# Nanobody variants against an anti-sigma factor antagonist

The target is an anti-sigma factor antagonist from Nitrospinota.

Target sequence: MASQGIEIAKANNNGIVSLSLKGYMDMNSSPDVREVLTQHFGGGTKAIIVDLSEVPYIDSSGIATLVEGLQWSHSSEKKFRLVGLTPTVKDIFEIARLLQVFEVFGTLEEATQGV

Starting nanobody, numbered sequentially along the chain: EVQLVESGGGLVKPGGSLRLSCAASGFIFMISPMAWFRQAPGKEREFVSKIDFDGSTEYADSVKGRFTISRDNAKNSLYLQMNSLRAEDTAVYYCAREELTPHGSRFIWGQGTLVTVSS

The predicted pose of the binder on its target:
């Protein structure tokens, strides 16, 4: 059993910060994602894009972390975008009625347009 | 623009009940933590209760068991049910939206509604 939490790959392209997550977003991993998000809500950042295409599951802790990111984006006037919701994660967002409040895209390329 | 409009305040006898309402607009209500604060004459504004987007709640010790915070996301409305009111509950009650940042939070306030608990 691998218990390394979640893998987070970061890239910054001219103020467009992308975070590619691999693993579950749950009580054990969400604090790590939150810490990384906090580090990137500053300076010349124009947008934060979270790639969820390798996240097969998210629980209430993970949802709360993404909601915090959205809240911070509004207070800092930066864009906050999600990419690649897996079918299970998308269903969870629909049940929580969150699909209408996030900007969600199929690919990273789509999510960077208009930034 | 953010608008928070409180209503439901008034004069009530000790032991009585009141229900406060707050109509919200100008922001995404369903993901926003919402709170009630109060300010008695000559005192600083103090926390009463908070409800987060997931429905979790927090109460000041002085109101636990007597006050109930709730929200209706379809109506963009926040409520405070106040039971077993006491003279020390006399205050202007403020609806508040918590605006979160990575470095902390701040509150955006309504105009307040006066609650007077008196014989």
């Amino acid at each position: 059993m691998a218990s390394q939490g979640i893998e987070i790959a970061k890239a910054n392209n001219n103020g467009i910060v992308s975070l590619s997550l691999k693993g579950y977003m749950d009580m054990n991993s969400s604090p790590d994602v939150r810490e990384v998000l906090t580090q990137h809500f500053g300076g010349g950042t124009k947008a934060i894009i979270v790639d969820l295409s390798e996240v097969p599951y998210i629980d209430s802790s993970g949802i709360a972390t993404l909601v915090e990111g959205l809240q911070w984006s509004h207070s800092s006037e930066k864009k906050f975008r999600l990419v690649g919701l897996t079918p299970t994660v998308k269903d969870i967002f629909e049940i929580a009625r969150l699909l209408q409040v996030f900007e969600v895209f199929g690919t990273l390329e789509e999510a960077t347009q208009g930034v | 623009e953010v608008q928070l409009v409180e209503s439901g305040g008034g004069l009530v006898k000790p032991g009585g009940s009141l229900r406060l309402s707050c109509a919200a607009s100008g922001f995404i209500f369903m993901i926003s933590p919402m709170a009630w604060f109060r300010q008695a004459p000559g005192k600083e504004r103090e926390f009463v209760s908070k409800i987060d987007f997931d429905g979790s709640t927090e109460y000041a010790d002085s109101v636990k068991g007597r006050f109930t915070i709730s929200r209706d996301n379809a109506k963009n409305s926040l409520y405070l049910q106040m039971n077993s009111l006491r003279a020390e509950d006399t205050a202007v009650y403020y609806c508040a939206r918590e605006e979160l940042t990575p470095h902390g939070s701040r509150f955006i306030w309504g105009q307040g509604t006066l609650v007077t608990v008196s014989s």

All structures and binding effects described here are computed predictions, not measurements.

## CDR2 and CDR3 against the target's helices

Q: Sort F53L into one of three bins: predicted stronger binder, weaker binder, or no change.

A: Predicted weaker binder. In the starting design, Phe53 of CDR2 rests on the target's Ile63, Ala64 and Val67, a nonpolar patch of helix. Leucine is also hydrophobic, but the variant has no reliable modelled pose. A broad ring may cover this patch better, and Phe53 stays.

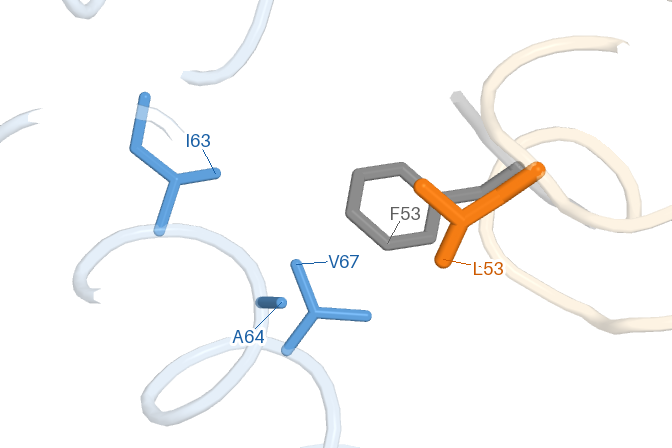
F53L beside target Ile63, Ala64 and Val67, with the old side chain gray, the new one orange and the target's residues blue. Throughout, dashed lines are the polar contacts of just the one model drawn; a bond that most other predictions lack is treated as absent in the text.

Q: Would L100T be a step backward for this binder?

A: No, it is a predicted step forward. Leu100 of CDR3 lies against target Gln71 and makes a backbone hydrogen bond to target Ser75. Threonine keeps the bond but gives up the packing, and the binder's Thr101 loses its backbone hydrogen bond to target Trp72. These losses do not explain the gain, though a small polar residue may suit the polar surroundings. L100T is carried forward.

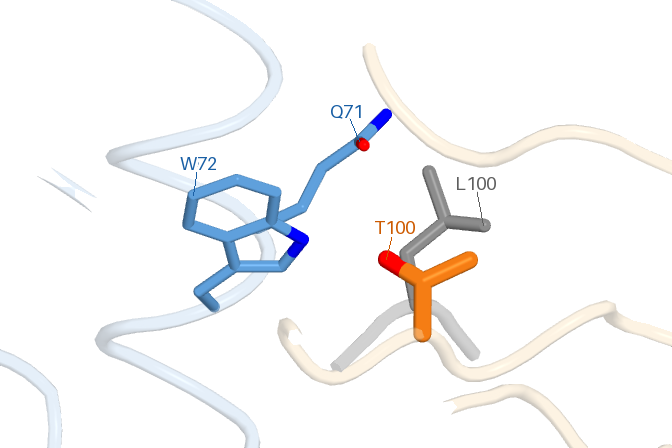
L100T beside target Gln71 and Trp72.

Q: With Thr100 in the binder, how does F53L change affinity for the target?

A: It is predicted to lower it sharply. The binder's Phe53 now contacts target Ala64 and Val67, and leucine again leaves the pose uncertain. The change in CDR3 apparently does not make the ring dispensable.

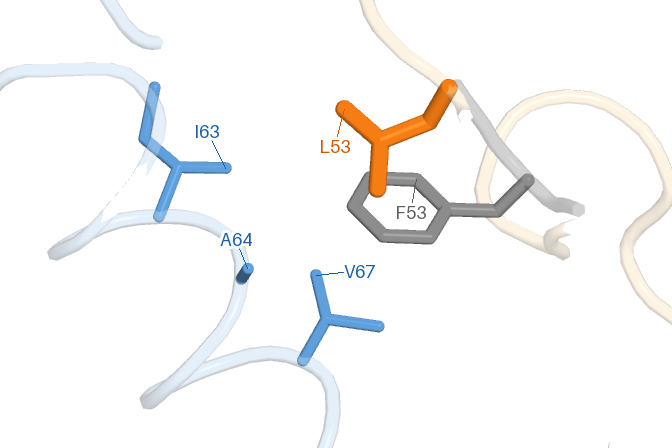
F53L beside target Ile63, Ala64 and Val67.

Q: Assuming the F53I variant were built, would it beat the best design so far at binding the target?

A: Probably not; it is expected to fall far short. Isoleucine replaces the ring on target Ala64 and Val67, and no dependable complex emerges. Together with leucine, it suggests that hydrophobicity alone is insufficient here.

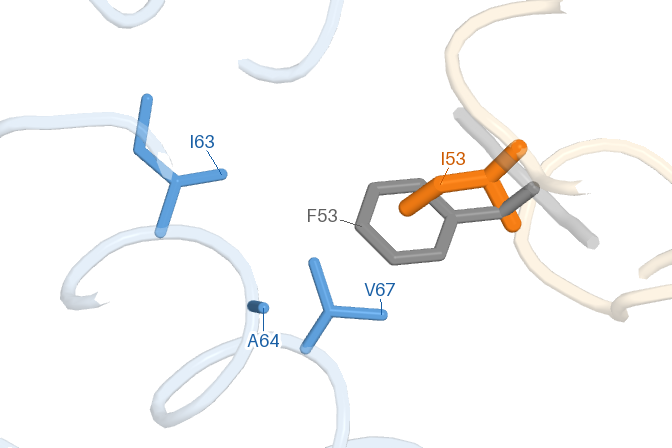
F53I beside target Ile63, Ala64 and Val67.

Q: Which bin does F53P belong in: stronger binder, weaker binder, or no change?

A: A much weaker binder, by prediction. Proline offers little surface to replace the ring on target Ala64 and Val67, and it may distort CDR2. Its own contacts are unresolved, and Phe53 stays.

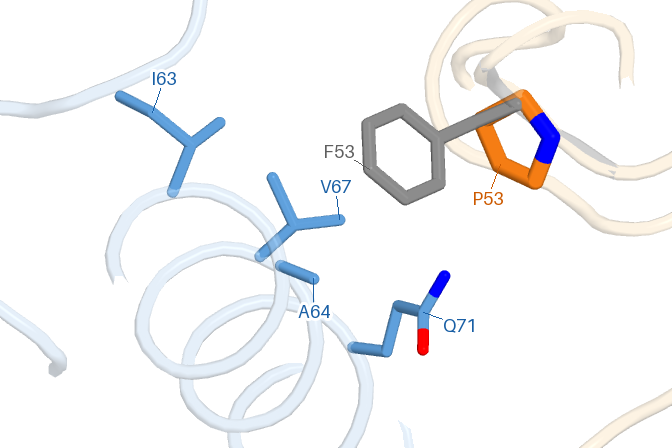
F53P laid onto the earlier design's pose, with target Ile63, Ala64, Val67 and Gln71.

Q: Would T100P set this binder back?

A: Yes, predicted binding worsens. The binder's Thr100 bonds to target Ser75 through its backbone, whereas the proline variant cannot be placed reliably. Proline lacks an amide hydrogen and restricts backbone angles, and either could disturb that arrangement.

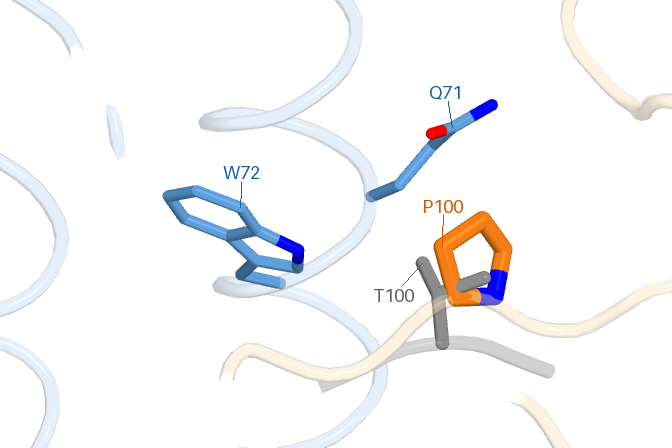
T100P beside target Gln71 and Trp72.

## CDR1 and CDR3 around the target's Gln71 to Ser75

Q: How does P33Y change affinity for the target?

A: It is expected to lower it. Pro33 of CDR1 only grazes target Gln71, yet with tyrosine the pose becomes uncertain. The large ring may not fit, or the proline may help shape the loop. Pro33 stays.

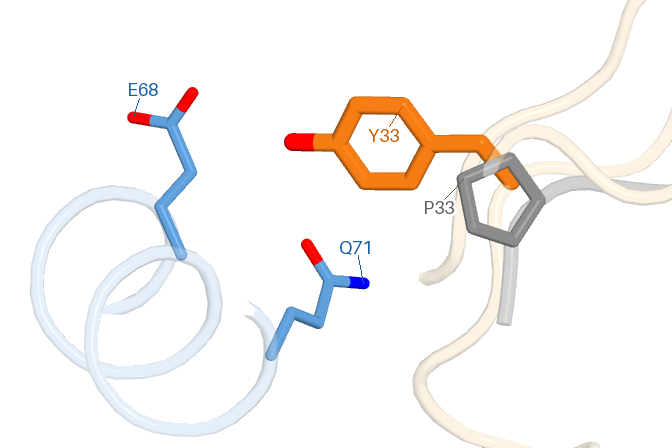
P33Y beside target Glu68 and Gln71.

Q: If the T100F variant were built, would it outdo the best design so far?

A: Probably not; its computed binding is far worse. The binder's Thr100 supplies a backbone bond to target Ser75, and phenylalanine yields no trustworthy pose. Since threonine also outranks leucine, this position seems to disfavor bulky hydrophobic side chains.

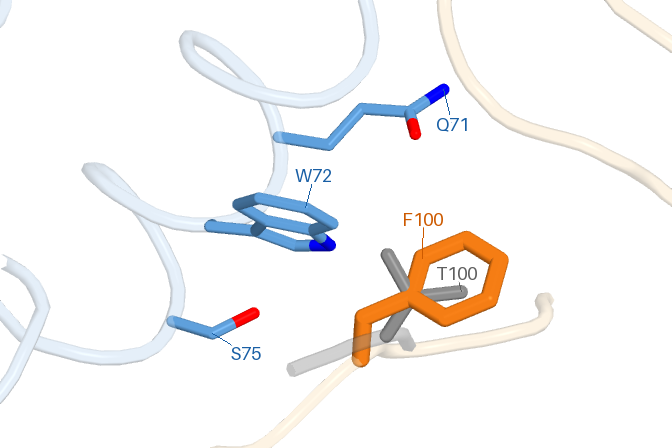
T100F laid onto the earlier design's pose, with target Gln71, Trp72 and Ser75.

Q: Sort I28Y: stronger binder, weaker binder, or no change?

A: Predicted weaker binder. Ile28 of CDR1 sits against target His74 and Val101, while the tyrosine variant has no well-defined placement. A long ring with a polar tip may fit there less well, so the mutation is dropped.

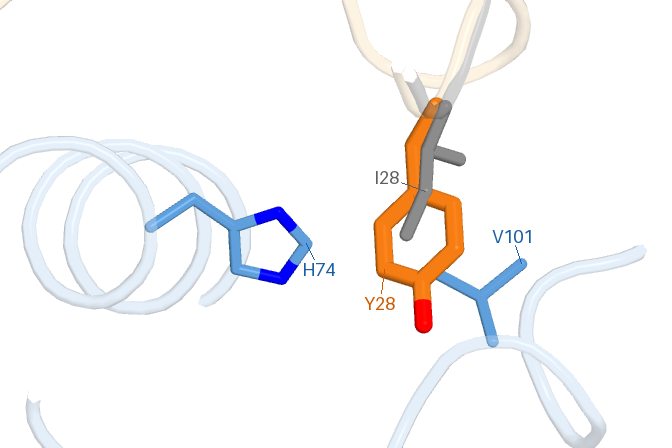
I28Y beside target His74 and Val101.

Q: Would P102K be a step backward?

A: Yes, modelled binding worsens greatly. Pro102 of CDR3 nestles against target Thr38, Phe41 and Trp72, and no credible pose survives the change. Proline rings often pack well on aromatic faces, and a flexible, charged lysine is probably a poor substitute.

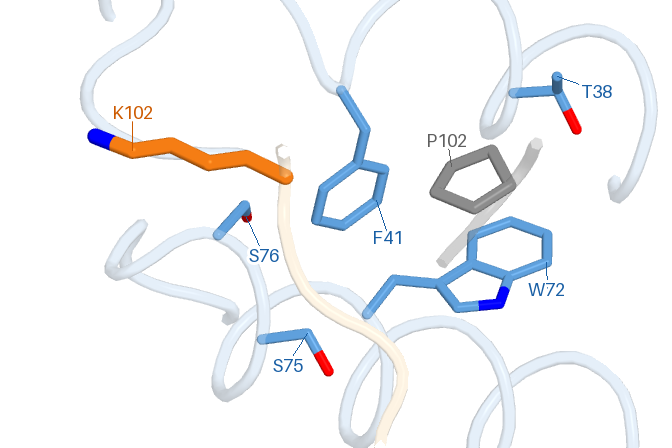
P102K laid onto the earlier design's pose, with target Thr38, Phe41, Trp72, Ser75 and Ser76.

Q: How does E99L change affinity for the target?

A: It is predicted to raise it greatly. Both glutamate and leucine at this CDR3 position merely brush target Ser75, so direct contact does not explain the gain. New contacts appear elsewhere: the binder's Pro33 packs against target Gln71, its Asp52 hydrogen-bonds to that same glutamine, and its Arg106 bonds to the backbone of target Ser75. Replacing a charge with a nonpolar group may let the loops settle closer to the helix. E99L joins L100T in the best design so far.

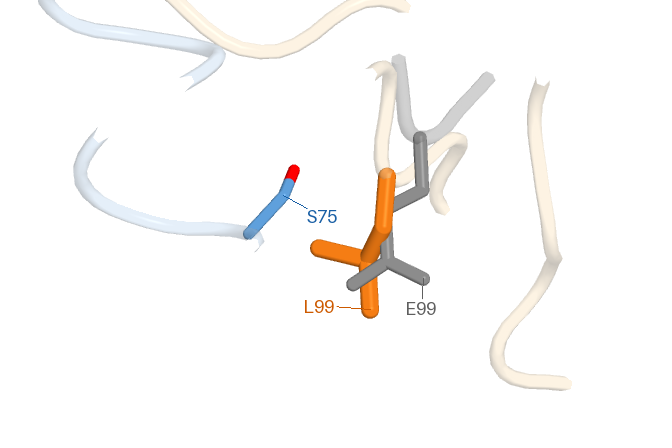
E99L beside target Ser75.

Q: Assuming the I31M variant were built, would it beat the best design so far?

A: Probably not; it is predicted to fall far short. Ile31 of CDR1 contacts target Val67 and Leu70 and makes a backbone hydrogen bond to target Gln71. Methionine is similarly nonpolar but leaves the pose in doubt, which suggests that isoleucine's compact, branched shape matters.

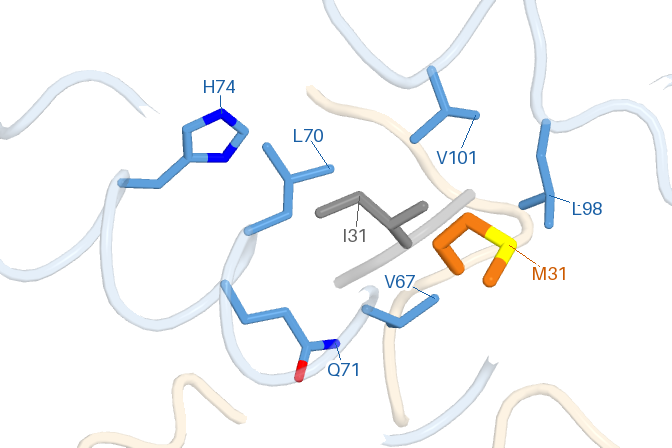
I31M among target Val67, Leu70, Gln71, His74, Leu98 and Val101.

## The three loops across the helical face

Q: Sort F53W+L99P+T100P: stronger binder, weaker binder, or no change?

A: A much weaker binder, by prediction. Beforehand, the binder's Phe53 covers target Ala64 and Val67, while its Leu99 skims target Ser75 and its Thr100 bonds to that serine. Afterward, no contacts can be assigned reliably. T100P is unfavorable alone, and adjacent prolines may distort CDR3, but this variant cannot separate the three effects. It is set aside.

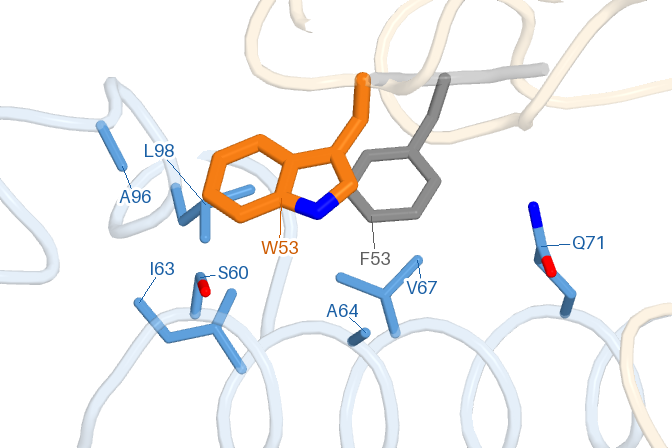
F53W among target Ser60, Ile63, Ala64, Val67, Gln71, Ala96 and Leu98.

Q: Would F53A be a step backward for this binder?

A: Yes, predicted binding is far worse. Alanine removes the ring that lies on target Ala64 and Val67, and the variant finds no convincing pose. A methyl group probably leaves too much of the patch uncovered.

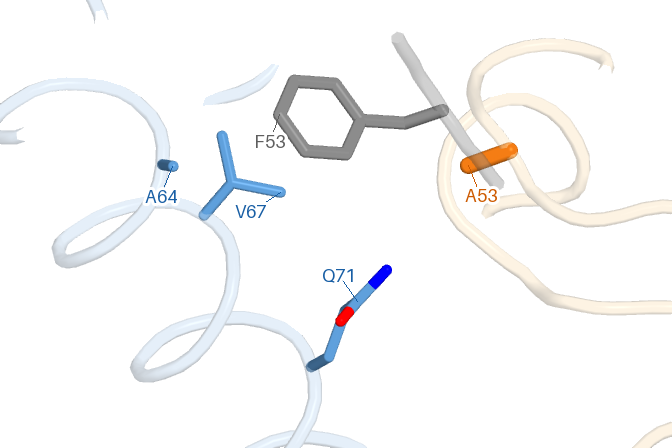
F53A beside target Ala64, Val67 and Gln71.

Q: How does I28T+F53W+T101S change affinity for the target?

A: It is expected to raise it. The binder's Trp53 keeps phenylalanine's contacts with target Ala64 and Val67 and also reaches target Ile63 and Leu98. Its Thr28 retains target Val101 but loses target His74. Its Ser101, like the threonine before it, only grazes target Trp72 and Ser75.

Elsewhere, the binder's Ile31 picks up target His74, its Leu99 now packs against target Ser75, and its Met30 loses target Arg97. Wider coverage of the nonpolar patch by the indole ring is a plausible reason for the gain, but no variant isolates it. All three mutations are carried forward.

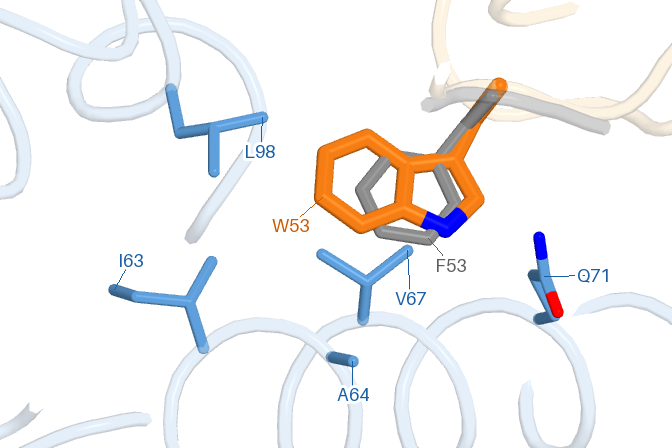
F53W among target Ile63, Ala64, Val67, Gln71 and Leu98.

Q: If the P102V variant were built, would it beat the best design so far?

A: Probably not; its computed binding falls far short. Valine keeps proline's contacts with target Thr38 and Trp72 but loses target Phe41. Since both a charged and a nonpolar replacement fare badly, proline's ring shape or its hold on the loop probably matters.

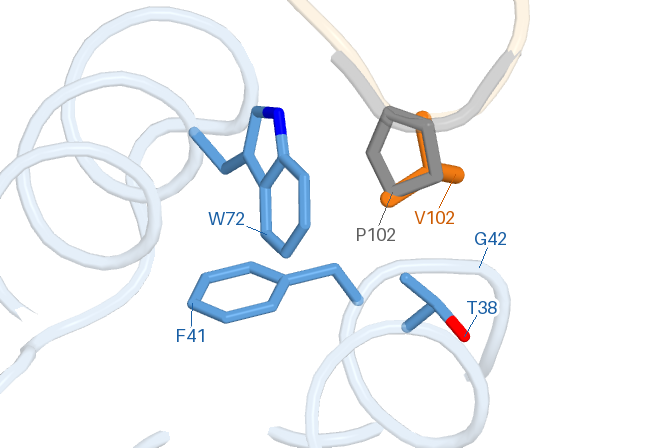
P102V beside target Thr38, Phe41, Gly42 and Trp72.

Q: Which bin does M30I+L99P+T100P belong in: stronger binder, weaker binder, or no change?

A: A much weaker binder is predicted. The binder's Met30 rests on target Val101, and its Leu99 and Thr100 engage target Ser75. With all three replaced, the pose is unreliable. Both variants with this proline pair fare badly, which casts suspicion on the pair and leaves the effect of M30I unknown.

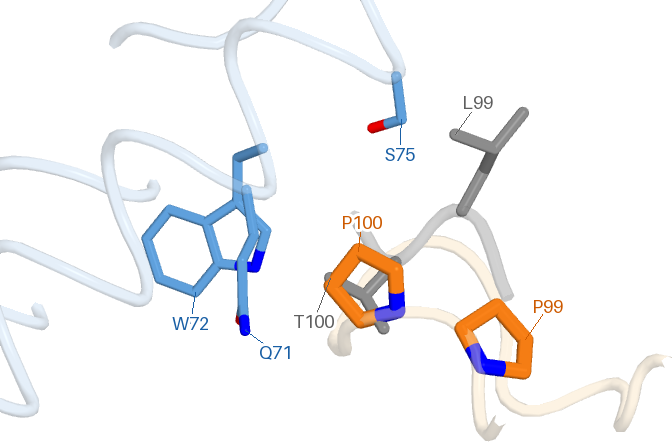
L99P+T100P beside target Gln71, Trp72 and Ser75.

Q: Would I31F set this binder back?

A: Yes, modelled binding worsens greatly. The binder's Ile31 now lies among target Leu70, His74 and Val101 and keeps its backbone bond to target Gln71. Phenylalanine, like methionine, gives no dependable pose, so the site may be too snug for a longer side chain.

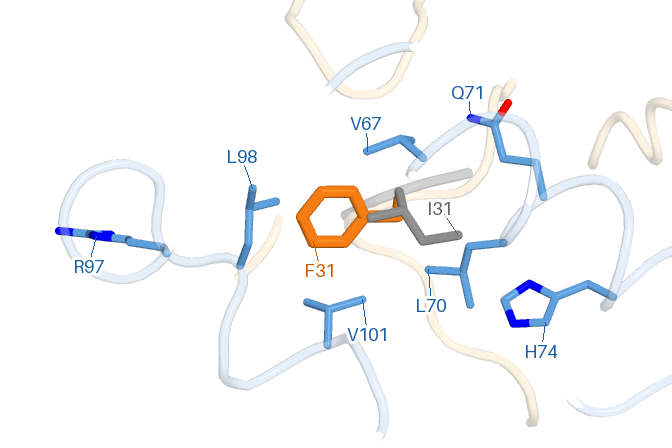
I31F among target Val67, Leu70, Gln71, His74, Arg97, Leu98 and Val101.

Q: How does T28V+L99Q+T100G change affinity for the target?

A: It is predicted to lower it sharply. The binder's Val28 contacts target His74 instead of Val101, and its Gln99 only brushes target Ser75, where leucine packs. Its Gly100 keeps the backbone bond to that serine, but its Arg106 loses its own bond there. A polar glutamine and a flexible glycine may loosen CDR3, though no single mutation can be blamed. The variant is dropped.

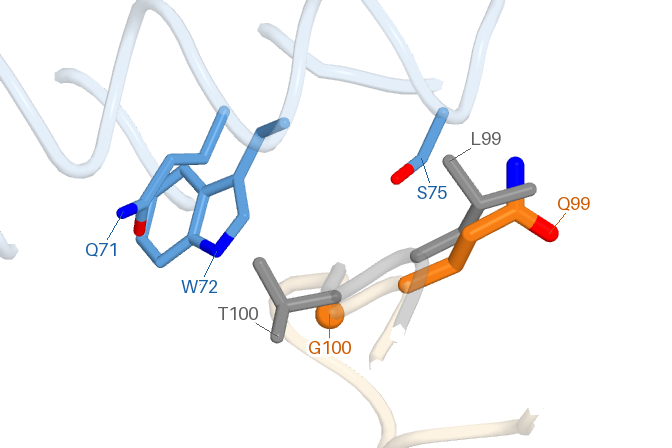
L99Q+T100G beside target Gln71, Trp72 and Ser75.

## The whole interface

The best design overall carries I28T+F53W+E99L+L100T+T101S. It is predicted to bind far better than the start, and its interface is modelled with confidence.

Final sequence: EVQLVESGGGLVKPGGSLRLSCAASGFTFMISPMAWFRQAPGKEREFVSKIDWDGSTEYADSVKGRFTISRDNAKNSLYLQMNSLRAEDTAVYYCARELTSPHGSRFIWGQGTLVTVSS

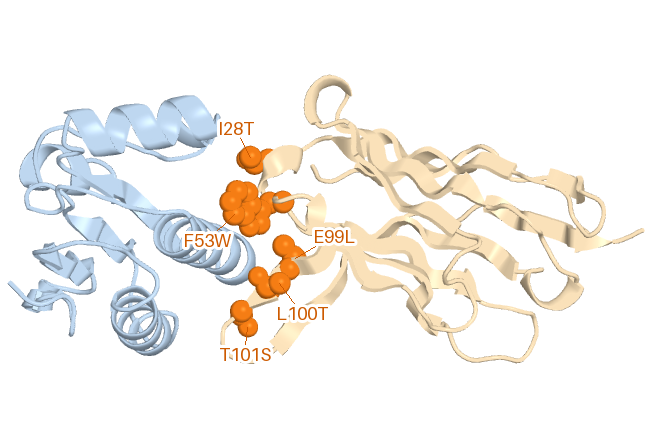
The final complex, with the target pale blue, the binder pale orange and the side chains that differ from the start as orange spheres.

The predictions favor a large aromatic residue at binder position 53, where tryptophan spans target Ile63, Ala64, Val67 and Leu98. They favor isoleucine at binder position 31, against target Leu70, His74 and Val101, and proline at binder position 102, against target Thr38, Phe41 and Trp72. The binder's Thr28 and Met30 add packing on target Val101.

The hydrogen bonds center on two target residues. Gln71 bonds to the binder's Ile31 and Asp52, with its Pro33 packed alongside, and Ser75 bonds to the binder's Thr100 and Arg106. Near these bonds, the predictions prefer leucine to glutamate at binder position 99, and a small, polar threonine at 100.

In the binder, they disfavor smaller nonaromatic residues at 53, longer side chains at 31, tyrosine at 28 or 33, bulk or proline at 100, and lysine or valine at 102.